Engineer: What surface does this minibinder cover?

Analyst: It lies across the strands of a PqqD family protein from Bacillota and reaches the adjoining helices. Every structure here, and every gain, loss or unchanged result, is a computational estimate rather than a measurement.

Engineer: The target sequence is: MKLKNEFITYNTDDRQIMVATDTKLFSGLVKSNETAAFIIDCLKEETDEDSIIEKMLQEYDAPREVIAKDVHLVIEKLKGINAIDA

The starting binder is: SAFEKLIKLLKLMEEKKRANRRLKTDDDEFEEYLSDEELKEIIEEAVEDIEENGDDDDVIDLDV

Predicted starting complex, target first:
Amino acid sequence: MKLKNEFITYNTDDRQIMVATDTKLFSGLVKSNETAAFIIDCLKEETDEDSIIEKMLQEYDAPREVIAKDVHLVIEKLKGINAIDA
Amino acid sequence: SAFEKLIKLLKLMEEKKRANRRLKTDDDEFEEYLSDEELKEIIEEAVEDIEENGDDDDVIDLDV
Repeated sequence: MKLKNEFITYNTDDRQIMVATDTKLFSGLVKSNETAAFIIDCLKEETDEDSIIEKMLQEYDAPREVIAKDVHLVIEKLKGINAIDA
Repeated sequence: SAFEKLIKLLKLMEEKKRANRRLKTDDDEFEEYLSDEELKEIIEEAVEDIEENGDDDDVIDLDV
């Protein structure tokens, strides 16, 4: 899976914002905290949930179950707005 | 709309970064453009305008 090329991100001081360059695909603004932004950044190249979880385990001191839940939630939200190429 | 303005600004920033690396040796006929700092300020103002004036359905918080 990979984030569609039509979605672009920009990092502010404390959030990542994301928009679609084709408003027919998605019309709105996604604001992400640092953790969600890390997951989104992993999706800029072809990947899968397990690979993202493994990367997060290297960067965050949190239980695997918590990380897996967060990764799944972000991916499901992005699928809901048509942001993911399967 | 405010989203279209933001999209154009973000695309401009992406293009400027790529062009800046290649333009070290070949200046464009374009006049001087906003610095990276100025463009950042304009983008952040556009985001704030969307947050203040946008519909609830237009802004999604993805906090984990």

What happens with binder replacements Leu10 to Tyr, Met13 to Gln, Ile50 to Val and Val64 to Thr?

Analyst: This mutant comes out behind in the prediction, so the start remains the reference, our best design so far. The original residues provide nonpolar contacts, including Leu10 and Met13 against target Tyr10, and Val64 against the target helices. The mutant cannot be placed reliably, leaving the cause unclear.

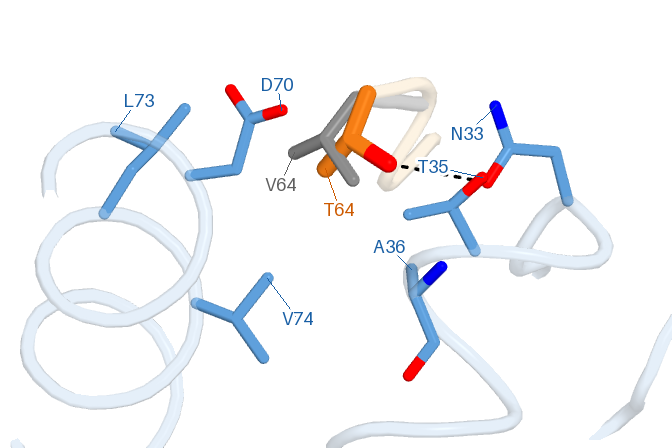
Val64 to Thr, with the old side chain gray, the new one orange, and target residues including Thr35, Ala36 and Val74 blue. Throughout, dashed lines are the polar contacts of just the one model drawn; the text counts only contacts that most of the models share.

Engineer: What about Phe3 to Met, Ile43 to Leu and Asp63 to His?

Analyst: Predicted affinity is about unchanged, and the reference stays. Both helix replacements remain hydrophobic and keep their partners. His63 loses the salt bridge to target Arg15, with no evident net cost in this combination.

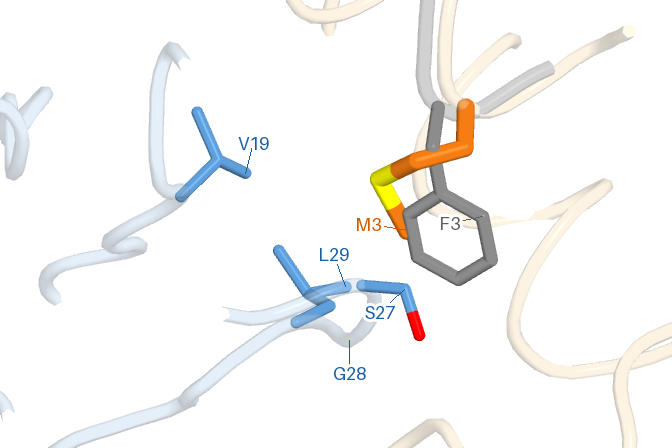
Phe3 to Met beside target Gly28 and Leu29.

Engineer: And Leu10 to Ile, Glu14 to Asn, Asp28 to Gln and Asp57 to Val?

Analyst: Together they are expected to enhance affinity, and all enter the reference. On the first helix, Ile10 adds target Val19 to its contacts, while Asn14 hydrogen-bonds to the backbone of target Thr9. In the loops, Val57 meets target Gly28 and Gln28 has no steady partner. Both packing and hydrogen bonding may contribute.

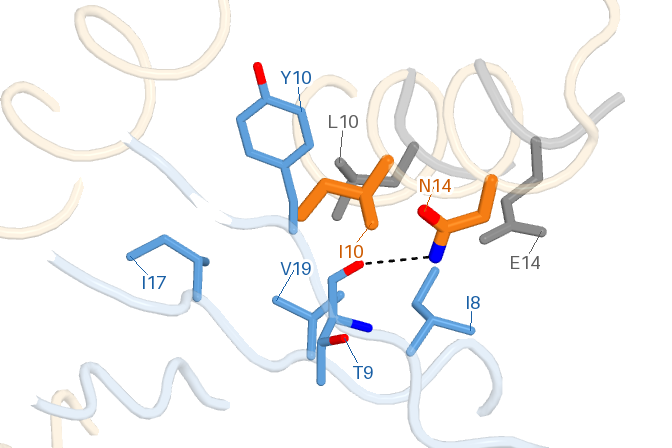
Leu10 to Ile and Glu14 to Asn near target Ile8, Thr9, Tyr10 and Val19.

Engineer: How do Val59 to Met and Leu62 to Asp fare?

Analyst: They are predicted to destabilize the complex. Leu62, on the binder's strand, rests against target Val30, Val74 and Lys77. In the mutant's shifted pose, Met59 touches target Lys31, but Asp62 sits near target Asp70. Trading hydrophobic packing for charge repulsion probably hurts.

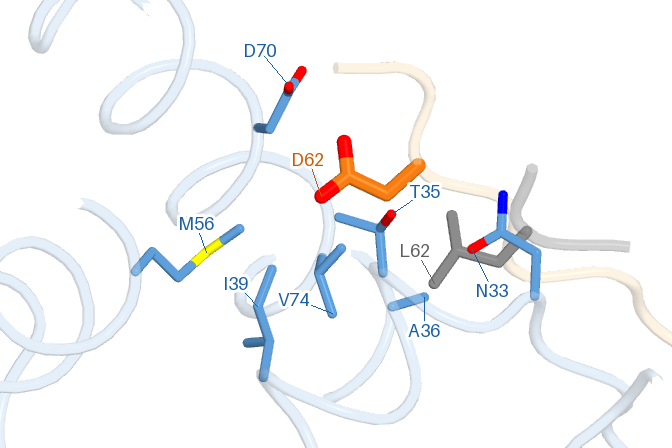
Leu62 to Asp near target Asp70 and Val74, with the old binder overlaid on the new pose.

Engineer: What about Lys17 to Arg, Lys40 to Glu and Ile50 to Met?

Analyst: This mutant comes out ahead in the prediction and becomes the reference. Arg17's broad guanidinium group suits its new role, lying against target Tyr10 and hydrogen-bonding to it and the target's Asn11 backbone. On the second helix, position 40 switches its salt bridge from target Asp13 to Lys31, while Met50 only grazes the target. Their separate contributions are unresolved.

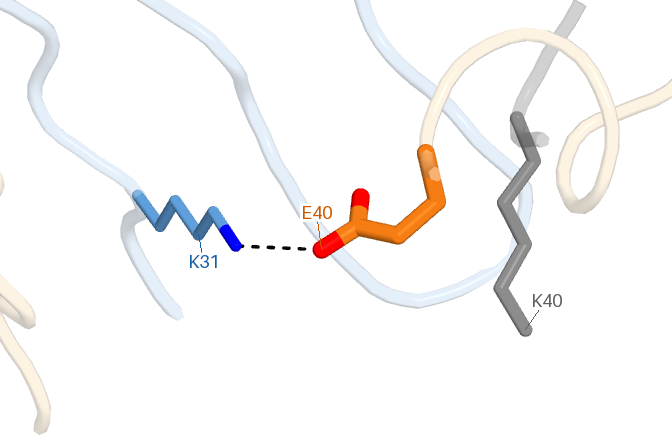
Lys40 to Glu beside target Lys31, with the old binder overlaid on the new pose.

Engineer: And Arg17 to Val, Val57 to Arg and Asp61 to Ser?

Analyst: These are expected to reduce affinity. Short, nonpolar Val17 loses the arginine's contacts, and Ser61 cannot keep the salt bridge to target Arg15. Arg57's contact with target Ser27 apparently fails to compensate.

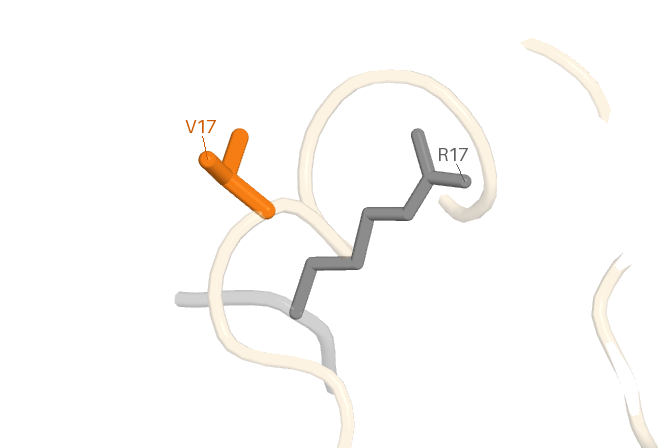
Arg17 to Val in overlaid poses, with no target residue near enough to show.

Engineer: What follows from Phe3 to His, Val59 to Glu, Leu62 to Trp and Val64 to Tyr?

Analyst: The mutant comes out far behind in the prediction. The binder shifts, and position 62 loses its backbone pairing with target Lys31. Tyr64 reaches target Met56 and Tyr60, His3 bonds to target Ser27, and Glu59 forms a salt bridge with target Lys31. Despite these additions, the aromatic rings may be too bulky for the original fit.

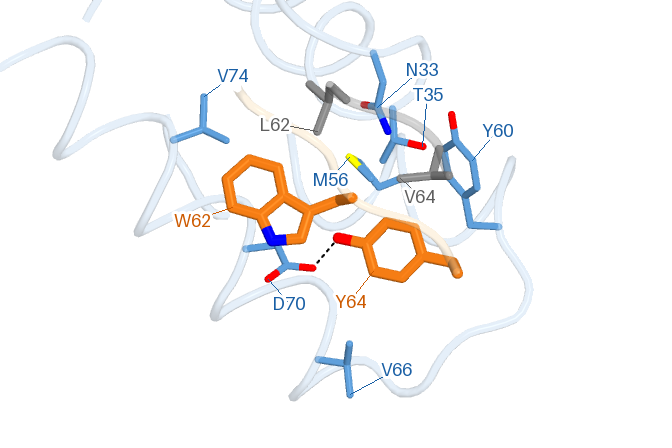
Leu62 to Trp and Val64 to Tyr in overlaid poses near target Thr35, Tyr60 and Asp70.

Engineer: How about Asp56 to Asn, Leu62 to Gly and Val64 to Gly?

Analyst: They are predicted to destabilize the complex greatly. Glycine has no side chain to rest against target Ala36 and Val74. Although Asn56 gains hydrogen bonds to the target backbone, the pose moves and binder Arg17 loses its contacts, suggesting that the two aliphatic residues act as anchors.

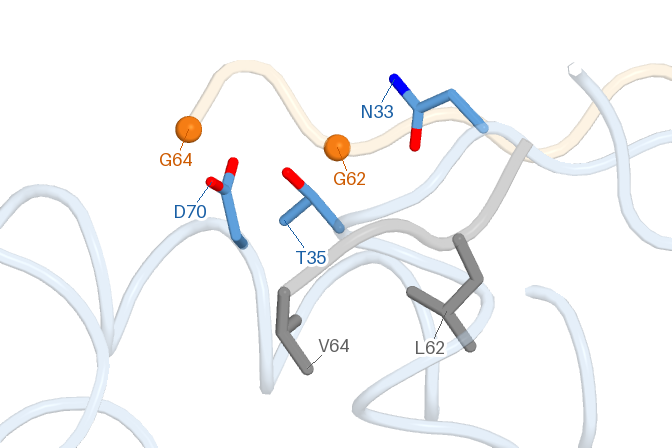
Leu62 to Gly and Val64 to Gly in overlaid poses near target Asn33, Thr35 and Asp70.

Engineer: And Asp58 to Glu with Leu62 to Gly?

Analyst: This pair is expected to reduce affinity sharply. Position 62 loses its packing, and the strand slides, with Glu58 pairing to target Leu29 and Lys31 instead of Ser27 and Leu29. Binder Val64 is retained, which points to Leu62 holding the strand in register, though Glu58 may share the blame.

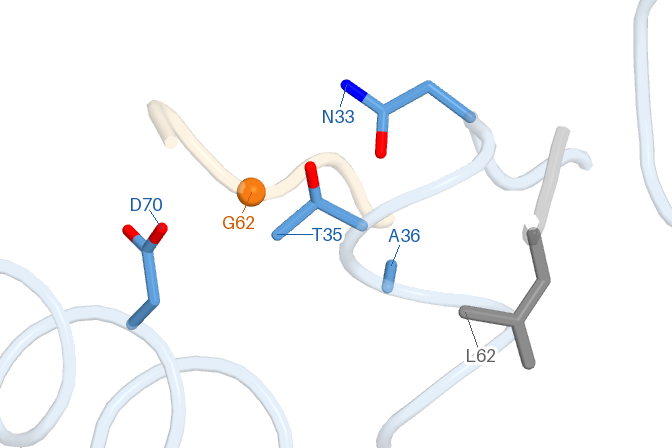
Leu62 to Gly in overlaid poses near target Asn33 and Ala36.

Engineer: What about Lys11 to Gly, Asn14 to Gln and Val59 to Leu?

Analyst: That combination comes out behind in the prediction. Gln14 keeps the bond to target Thr9, but Gly11 gives up target Thr21 and Leu59 only brushes target Leu29. Glycine's flexibility may also weaken the first helix.

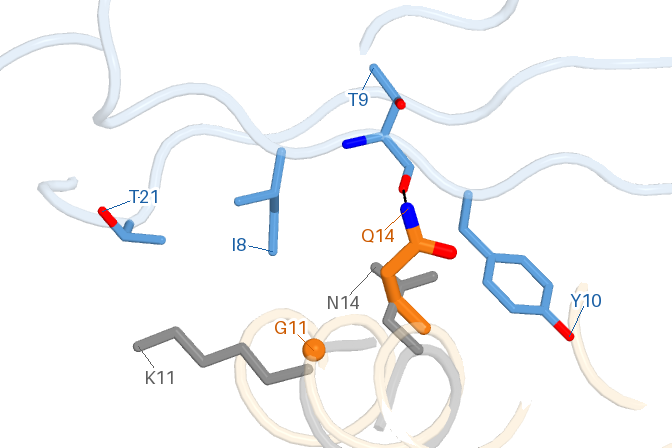
Asn14 to Gln and Lys11 to Gly near target Ile8, Thr9 and Thr21.

Engineer: And Leu39 to Ile, Val47 to Ala, Asp61 to Glu and Val64 to Thr?

Analyst: The set is predicted to destabilize the complex. Thr64 adds hydrogen bonds, but both it and Leu62 lose contact with target Val74, whose nonpolar side chain probably prefers valine. Ala47 gains packing against target Leu29, while Ile39 leaves target Tyr10 and Glu61 loses the bridge to target Arg15.

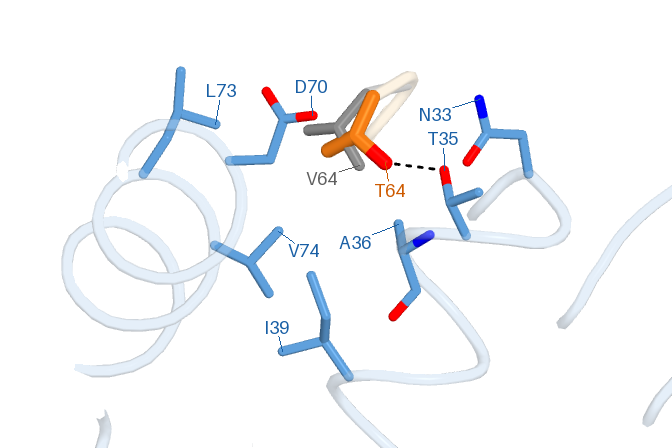
Val64 to Thr near target Thr35, Ala36 and Val74.

Engineer: How do Phe3 to Ala, Asp36 to Glu, Val57 to Leu and Asp58 to Gly compare?

Analyst: They are expected to reduce affinity. Ala3, Glu36 and Leu57 make no steady target contact. Gly58 loses packing against target Phe26 and backbone pairing with Ser27, so a looser strand may compound the loss of the binder's phenyl ring.

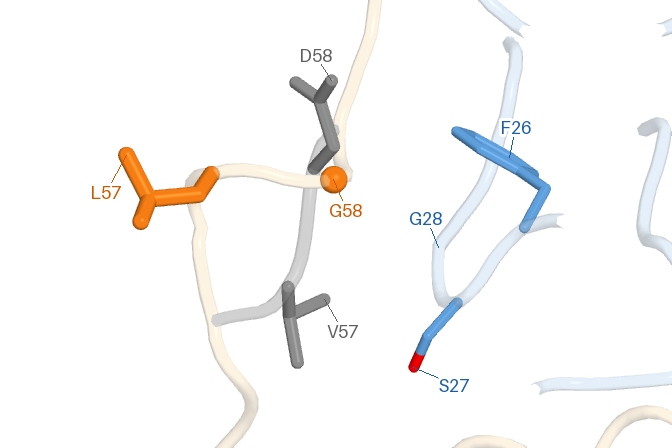
Asp58 to Gly and Val57 to Leu beside target Phe26, Ser27 and Gly28.

Engineer: What about Met13 to Gln, Asp56 to Tyr and Asp63 to Glu?

Analyst: In the prediction, this mutant comes out behind. Gln13 still touches target Tyr10, Tyr56 still skims target Ser27, and Glu63 keeps the bridge to target Arg15. The contacts do not explain the decline.

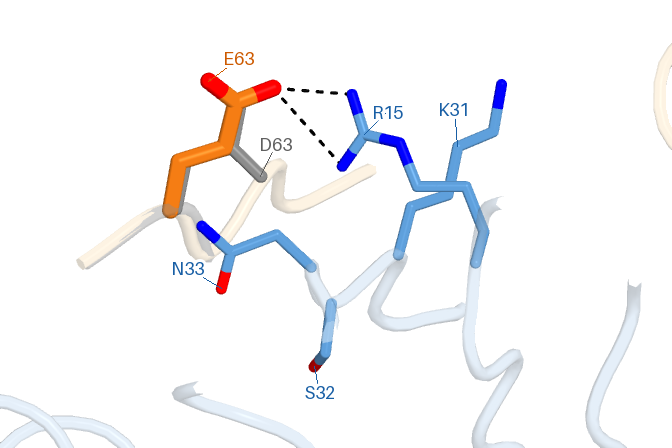
Asp63 to Glu near target Arg15 and Asn33.

Engineer: And Lys11 to Gln, Asn14 to Leu, Asp36 to Thr and Val59 to Ile?

Analyst: These are predicted to destabilize the complex. Gln11 and Leu14 gain packing against target Ile8, but leucine's side chain cannot hydrogen-bond to target Thr9. Thr36 lets go of target Thr12 and Asp13, and Ile59 loosens from target Leu29. The losses seem to outweigh the gains.

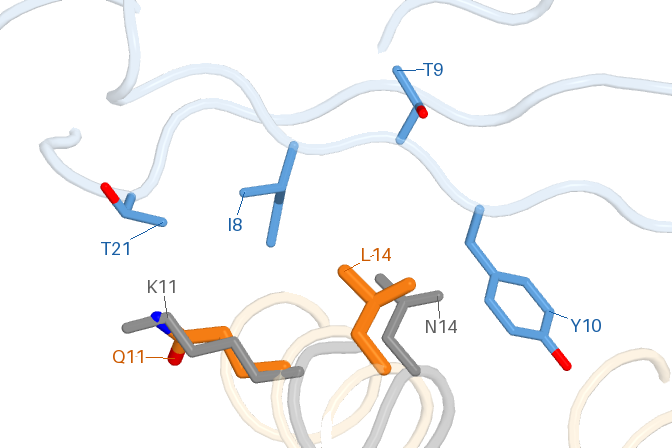
Asn14 to Leu and Lys11 to Gln near target Ile8, Thr9, Tyr10 and Thr21.

Engineer: What do Phe3 to Met and Asp58 to Ala do?

Analyst: They come out about level in the prediction and are not kept. Met3 still covers target Gly28. Ala58 preserves the contact with target Phe26 and the strand pairing, suggesting that the carboxylate here is dispensable.

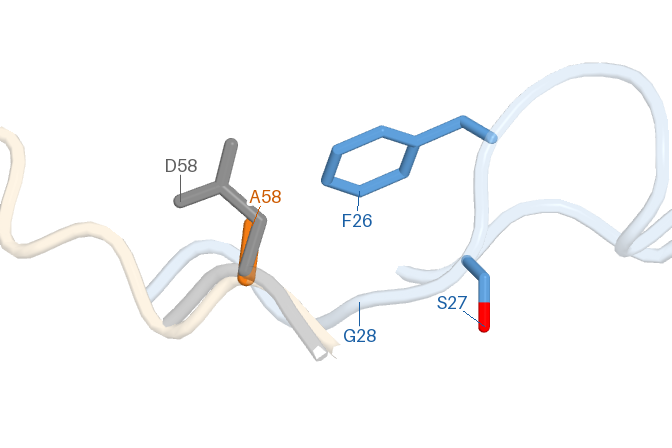
Asp58 to Ala beside target Phe26, Ser27 and Gly28.

Engineer: How about Ala2 to Leu and Asp56 to Asn?

Analyst: The pair is predicted to stabilize the complex and joins the reference. Neutral Asn56, in the loop before the strand, forms a backbone hydrogen bond to target Ser27, which aspartate hardly reaches. Leu2 has no steady target contact, but could help by affecting the binder's fold.

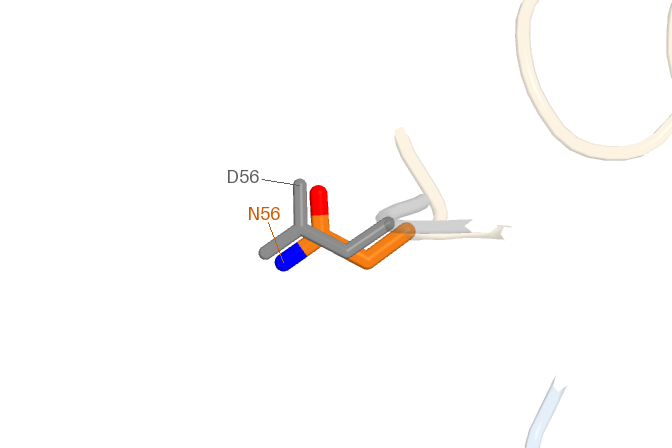
Asp56 to Asn, with no target residue near enough to show.

Engineer: And Phe3 to Leu with Asp63 to Asn?

Analyst: This mutant is expected to reduce affinity. Leu3 exchanges target Thr23 for Ser27, while Asn63 keeps target Asn33 but loses the bridge to Arg15. Charge alone is a doubtful explanation, since the earlier His63 mutant loses that bridge and stays level.

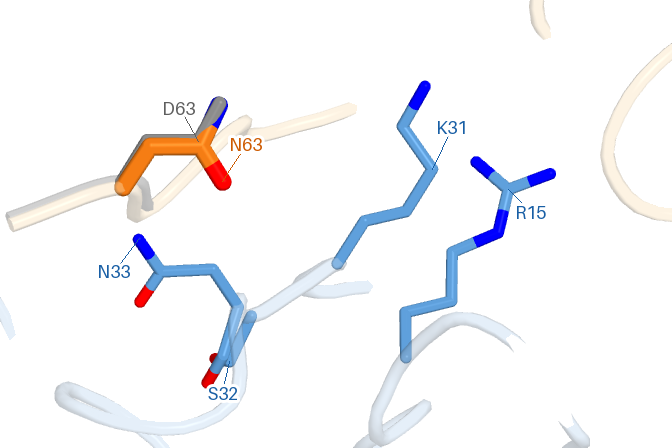
Asp63 to Asn near target Arg15 and Asn33.

Engineer: What about Tyr33 to Lys and Glu44 to Asp?

Analyst: They come out far behind in the prediction. Binder Tyr33, in a loop, only grazes target Tyr10, and neither new residue has a steady partner. The contacts cannot account for so large a drop, though the binder's own fold may suffer.

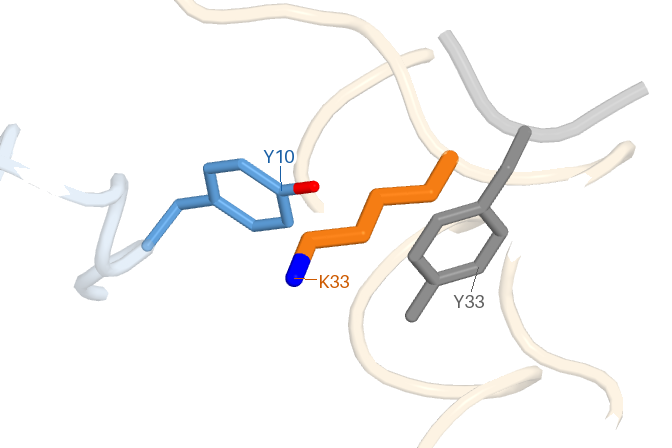
Tyr33 to Lys near target Tyr10.

Engineer: Which design is best overall?

Analyst: The reference carrying Leu2, Ile10, Asn14, Arg17, Gln28, Glu40, Met50, Asn56 and Val57 comes out far ahead of the start in the prediction, with a confidently modelled interface.

Its sequence is: SLFEKLIKLIKLMNEKRRANRRLKTDDQEFEEYLSDEELEEIIEEAVEDMEENGDNVDVIDLDV

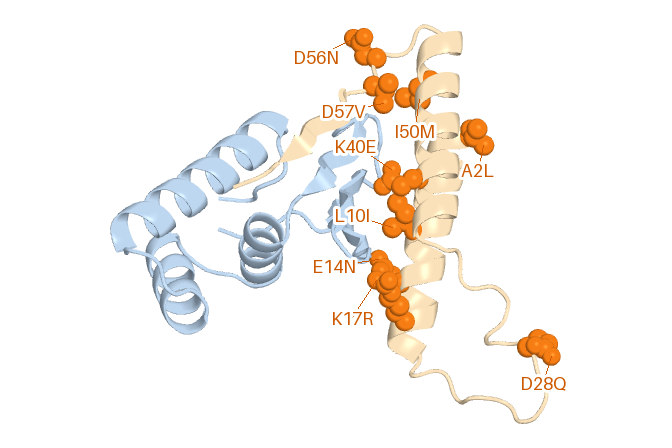
The whole final complex, with the target pale blue, the binder pale orange, and side chains that differ from the start as orange spheres.

Engineer: What does this target want from a binder?

Analyst: The predictions favor a strand paired with target Ser27 through Asn33, carrying aliphatic Ile60, Leu62 and Val64, with acidic Asp61 and, less certainly, Asp63 facing target Arg15. On the binder's helices, they favor hydrophobic residues at 3, 7, 10, 13, 39 and 43, hydrogen bonds from Asn14 and Arg17 to target Thr9 through Asn11, and Glu40 opposite target Lys31. Methionine at binder position 3 and alanine at 58 appear tolerated.

Because the replacements come in groups, individual preferences remain inferences. The clearest things to avoid are glycine, negative charge or a bulky ring at binder position 62, and glycine, threonine or tyrosine at 64. Binder Tyr33 and Glu44 also look worth preserving, despite having so little contact with the target.